The target was a DRTGG domain-containing protein from a Spirochaetales bacterium, and the sequence used may be a single domain of it.

Target: MGVKITLQKVLETLEAESLIPDAPLERTLEYACASDLMSDVLTFSRPKSILLTGLVTPQTVRTAEVADLLAVCFVFGKEPTGETIRLAKETGIPLFRTPYSLFTASGMLYALGITSCRDSK

Starting binder, a 67-residue minibinder: NREARRVVGALAEQVIAYAMDPDVSSEDLEDLAEALEYYIEEFSDDEEIVGTLERMLKYVRKVLAER

The predicted pose of the binder on its target:
Amino acid sequence: MGVKITLQKVLETLEAESLIPDAPLERTLEYACASDLMSDVLTFSRPKSILLTGLVTPQTVRTAEVADLLAVCFVFGKEPTGETIRLAKETGIPLFRTPYSLFTASGMLYALGITSCRDSK
Amino acid sequence: NREARRVVGALAEQVIAYAMDPDVSSEDLEDLAEALEYYIEEFSDDEEIVGTLERMLKYVRKVLAER
Repeated sequence: MGVKITLQKVLETLEAESLIPDAPLERTLEYACASDLMSDVLTFSRPKSILLTGLVTPQTVRTAEVADLLAVCFVFGKEPTGETIRLAKETGIPLFRTPYSLFTASGMLYALGITSCRDSK
Repeated sequence: NREARRVVGALAEQVIAYAMDPDVSSEDLEDLAEALEYYIEEFSDDEEIVGTLERMLKYVRKVLAER
């Protein structure tokens, strides 16, 4: 059963650093997608999800835009390039990073009651 | 079906990479937009496929408008 959680609570749980100013912390979300493969994100993600990924590229930001995602959080404390940050500012896609692994970050959001993306079933 | 949705996701990734390429002409992007419009009509009874195709089309049109 999905639970709507504020972006602020998600980021506090993930100990996330914001890479873009003015993140919309009051918005709620109920879905997350965790993947390093952008074709799977495009296939299985739900609009207004947070994406957890280790793939820090400009294409990741474009994928988030096309998939209508709420935000992207990079795992393992990875720092995106200036080009990726610039693109995120232009598209209005909030970027964050967490020190946690993809698996740990996923488990933390699952424990909050956030629903995963679509399965292939 | 599940296979069709996975194919569309892979296509979307390729469309994004294609439209991000500055060497792709406006004429080629317009041709892509027309193809996407055609497939949106062909898949009109699958909401998830149509949704993905429409988002791809929106992005391609955005790239054209910025040129």

The site comprised helical target residues within M38 to F44 and P58 to A67, along with loop residues including P47 and R118. Binder helices 1 and 3 faced it. All structures and binding outcomes here were computed, with no experimental measurements behind them.

Each variant was compared with the reference, the best design up to that point. Substitutions always refer to the binder.

The first variant was R2H, in helix 1, where the arginine hydrogen-bonded to the backbone of target S120. Predicted affinity was essentially unchanged. The histidine rested against target K121 instead, suggesting that the original bond mattered little. The starting design remained the reference.

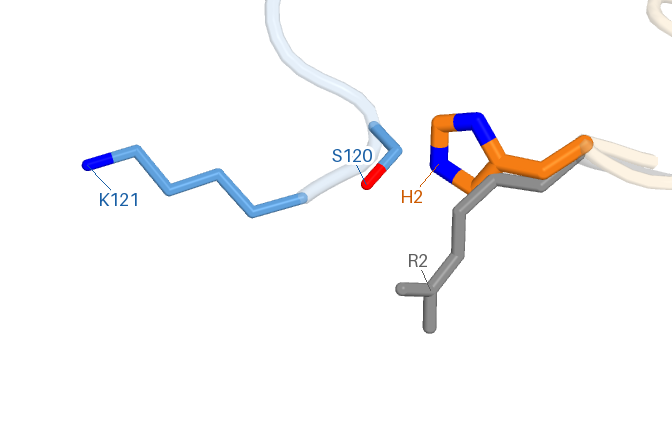
R2H beside target S120 and K121, with the old side chain gray, the new one orange and target residues blue. Throughout, dashed lines are the polar contacts of just the one model drawn; a bond that most other predictions lack is treated as absent in the text.

G9H in helix 1 was paired with E48D in helix 3. G9 only grazed target S39, L42 and T43, while E48 formed a salt bridge with target R118. The modelled interaction became much stronger, and this variant became the reference. H9 hydrogen-bonded to target S39 and D40 and lay against T43, while D48 kept the bridge. The pose shifted, bringing binder V8 onto target T43 and breaking binder R6's bridge to target D40. Giving position 9 a polar side chain probably helped, though neither substitution was tested alone.

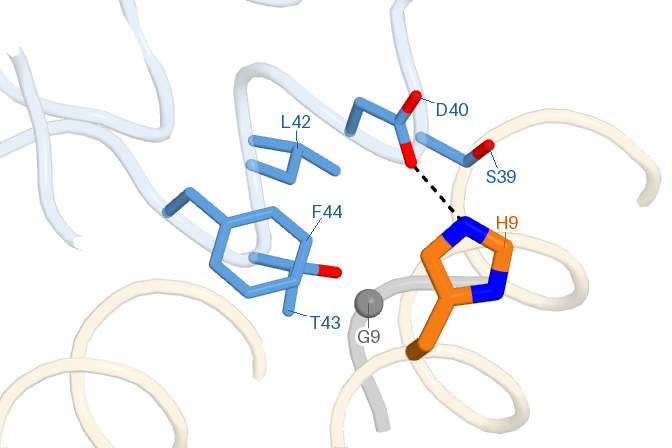
G9H with target S39, D40, L42, T43 and F44.

H9Y replaced the histidine that contacted target S39, D40 and T43. The variant was about as likely to bind, by the model, and was not kept. Tyrosine preserved the hydrogen bond to S39 and the contact with T43 but lost D40, which therefore seemed dispensable here.

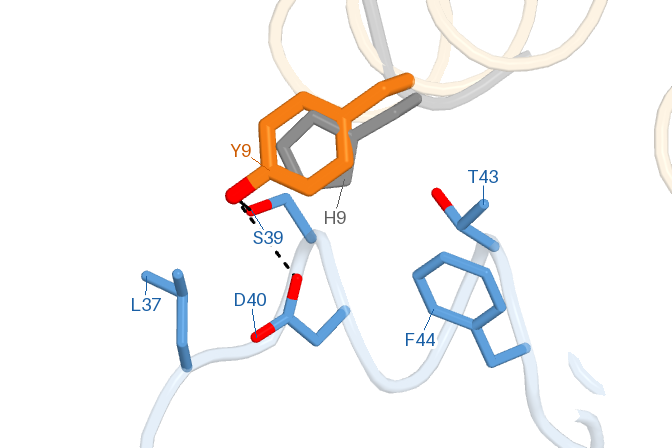
H9Y with target S39, D40, T43 and their neighbors.

H9N changed the same histidine, together with M20E in helix 1, where the methionine lay against target R62. Predicted affinity stayed level, so the reference stood. N9 hydrogen-bonded to target D40, T43 and the S39 backbone, and E20 to target Q59. Polar contacts may have made up for lost packing, although opposing effects of the two substitutions could not be excluded.

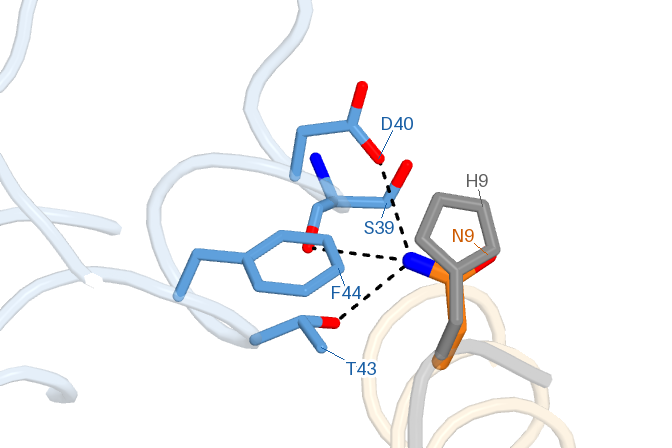
H9N with target S39, D40, T43 and F44.

E13H in helix 1 came with T52Y in helix 3. E13 had only brushed target S39, and T52 had only brushed target L42 and T43. This variant was expected to be a much weaker binder and was dropped. H13 hydrogen-bonded to target S39 and Y52 reached target T43, F44 and R118, but binder H9 lost its packing against D40 and T43. The new rings may have disturbed the existing fit, with neither separately to blame.

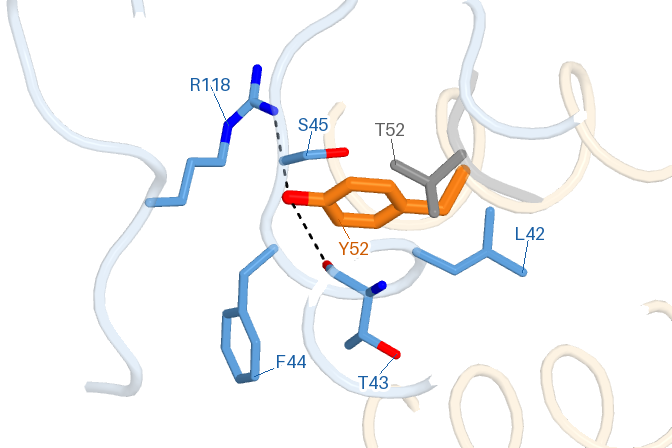
T52Y with target L42, T43, F44, S45 and R118.

A12M enlarged a helix 1 alanine that sat against target S39 and L42. It was predicted to diminish binding sharply and was rejected. Methionine touched the same residues, but the pose moved, and packing was lost between binder V8 and target T43 and between binder H9 and target S39. The space probably could not hold a long side chain.

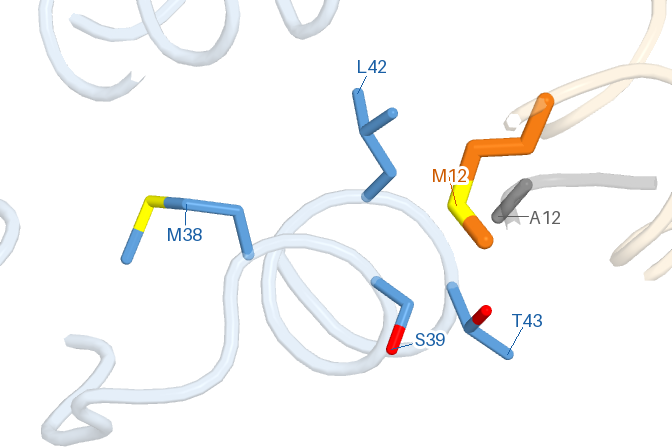
A12M with target M38, S39, L42 and T43.

R2D was combined with K62R in helix 3. R2 now made only glancing contact with target S120 and K121, while K62 formed a salt bridge with target E65, close to the like-charged target R62. The modelled interaction held steady, and neither substitution was retained. D2 remained marginal and the new arginine kept the bridge, so either positive side chain appeared to serve.

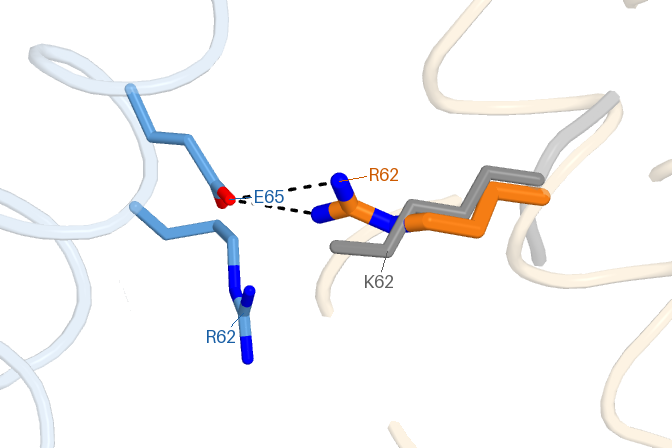
Binder K62R with target R62 and E65.

T52F and Y59R were made together in helix 3. T52 skimmed target L42 and T43, and Y59 lay against target R62 and V66. The variant was far less likely to bind, by the model, and was discarded. No reliable pose emerged, so its contacts could not explain the result. Bulk at 52 or a positive charge near target R62 were both plausible causes.

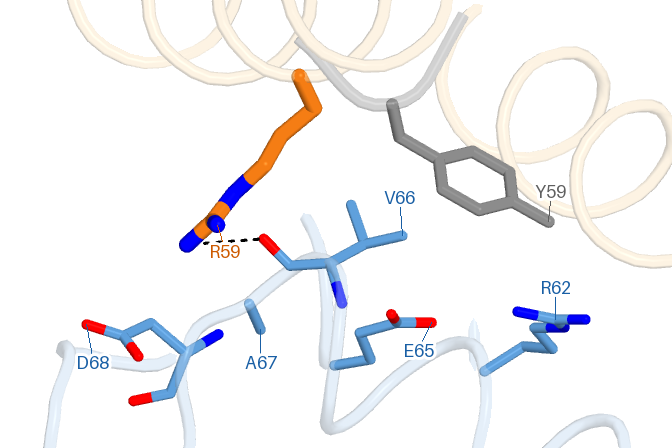
Y59R with target R62, E65, V66, A67 and D68.

R2H was tried on the current reference, where R2 scarcely reached target S120 and K121. Predicted affinity was again similar, and arginine stayed. H2 only brushed S120, consistent with a position at the fringe of the interface.

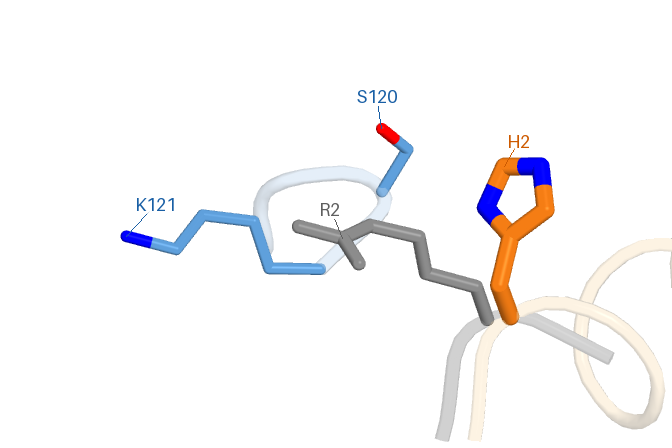
R2H with target S120 and K121.

K62E reversed the charge of the lysine that paired with target E65 near target R62. The modelled interaction weakened, and lysine was kept. The salt bridge gave way to a like-charge approach to E65. Since arginine had been tolerated, pairing with E65 seemed to matter more than avoiding target R62.

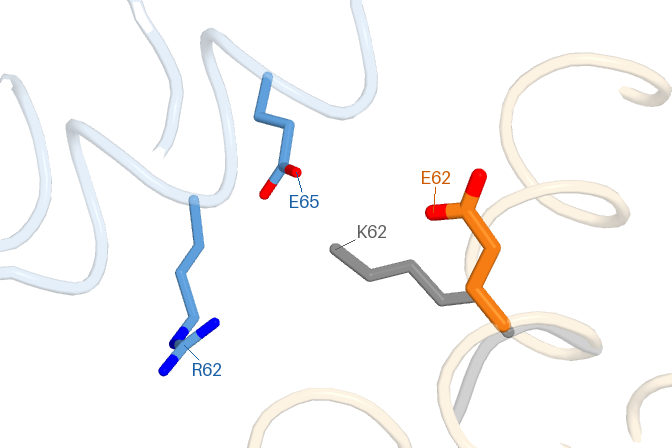
K62E with target R62 and E65.

R55W replaced a helix 3 arginine that lay along target P47 and A67. Predicted affinity was much lower, and the substitution was set aside. Tryptophan kept only P47, and binder H9 lost packing against target D40 and T43. A broad, rigid ring probably fitted poorly where a flexible chain had lain.

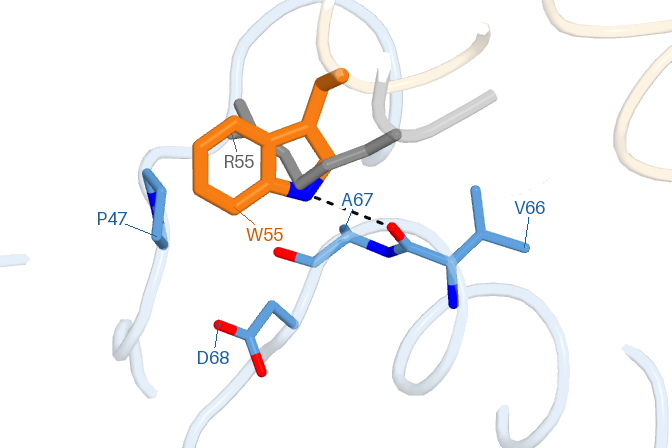
R55W with target P47, V66, A67 and D68.

Y38D changed a helix 2 tyrosine that had no consistent contact with the target. It was predicted to boost binding and was carried into the reference. D38 also stayed clear of the target. Elsewhere, binder V15, A19 and M20 gained contacts with target V66, R62 and P58, respectively. These had also appeared in variants predicted to be weaker, so the contacts did not explain the gain.

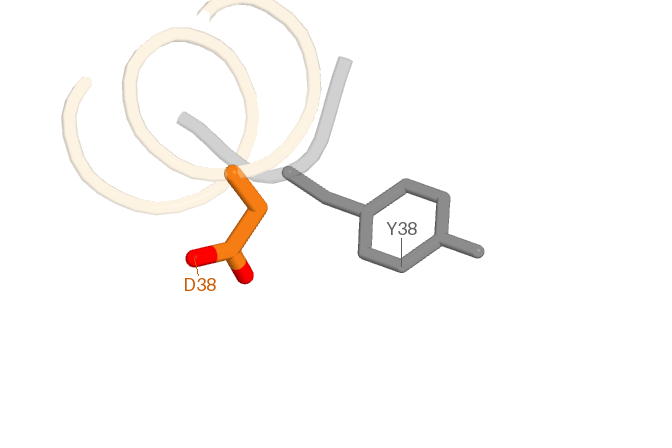
Y38D, with no target residue near enough to be drawn.

R5Y replaced a helix 1 arginine that rested on target F44. The variant was expected to be a stronger binder and became the reference. Y5 lay against target T43 and F44 and hydrogen-bonded to target R118. Binder T52 also gained a hydrogen bond to R118, while binder D48 lost its salt bridge. Tyrosine likely suited this spot by offering a ring to F44 and an uncharged hydroxyl to R118.

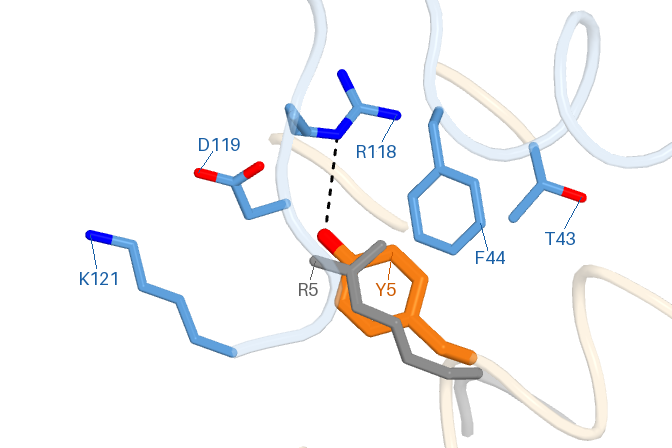
R5Y with target T43, F44, R118, D119 and K121.

A12V added a branched side chain where alanine touched target L42. Predicted affinity fell, so alanine stayed. Valine reached target S39 as well as L42, but binder H9 lost its hydrogen bond to S39 and binder V8 left target T43. As with methionine, extra volume seemed to displace neighboring contacts.

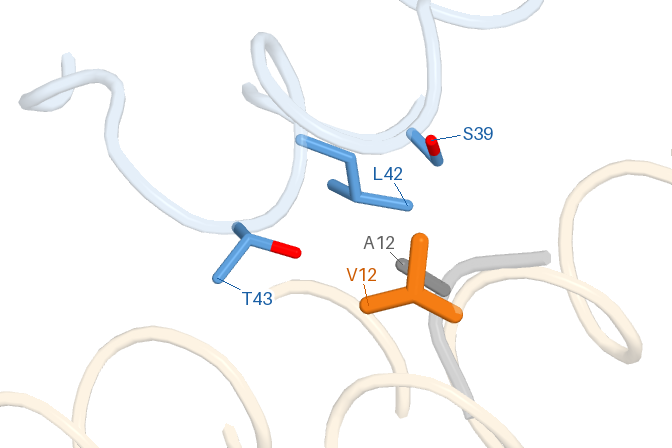
A12V with target S39, L42 and T43.

E34R reversed a charge in helix 2, at a residue with no lasting target contact. The modelled interaction was about the same, and the substitution was not adopted. R34 likewise stayed off the target, which probably explained the indifference.

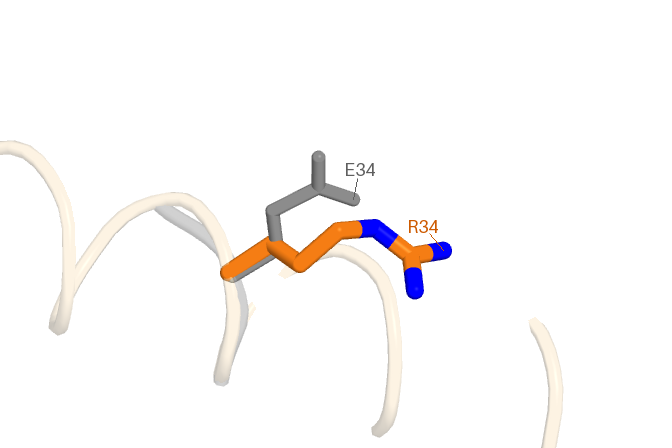
E34R, with no target residue close enough to show.

R2H was tested on this reference too, in which R2 had no stable target contact. Predicted affinity hardly moved, and the reference stood. H2 merely grazed target S120, again suggesting a peripheral position.

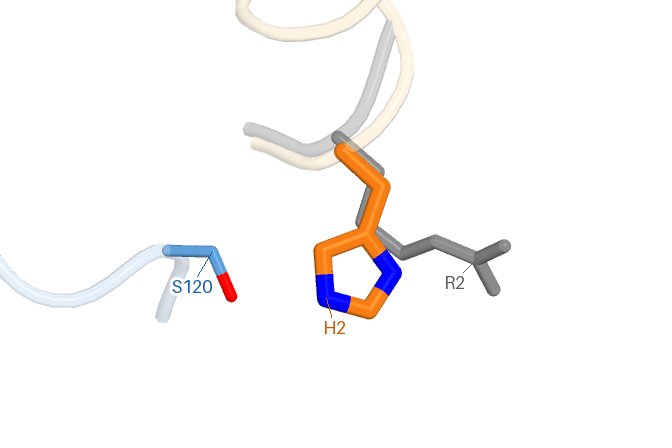
R2H with target S120.

The best design overall carried R5Y, G9H, Y38D and E48D. It was expected to be a much stronger binder than the start, and its interface was modelled with confidence.

Final binder: NREAYRVVHALAEQVIAYAMDPDVSSEDLEDLAEALEDYIEEFSDDEDIVGTLERMLKYVRKVLAER

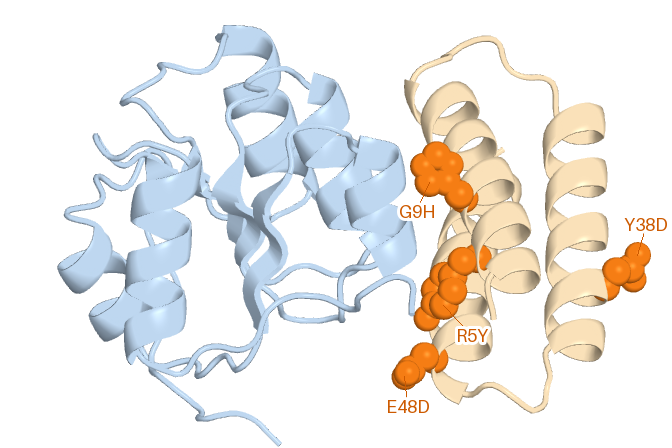
The whole final complex, with the target pale blue, the binder pale orange and side chains that differ from the start as orange spheres.

For this target, the predictions favored an interface carried by helices 1 and 3. Binder position 5 did well with tyrosine against target T43, F44 and R118. Position 9 suited a side chain able to hydrogen-bond near target S39, and position 12 was best left as alanine against target L42. Position 62 favored lysine or arginine opposite target E65. Binder V15, I16 and M56 supplied hydrophobic packing around target L42, though they were never varied. Aspartate at 38 was favored for reasons that remained unclear, while positions 2 and 34 appeared tolerant.

The predictions argued against larger side chains at 12, tryptophan in place of R55 and a negative charge at 62. They also supported keeping E13, T52 and Y59, more tentatively, because aromatic rings at 52 and the substitutions at 13 and 59 were only tested in pairs.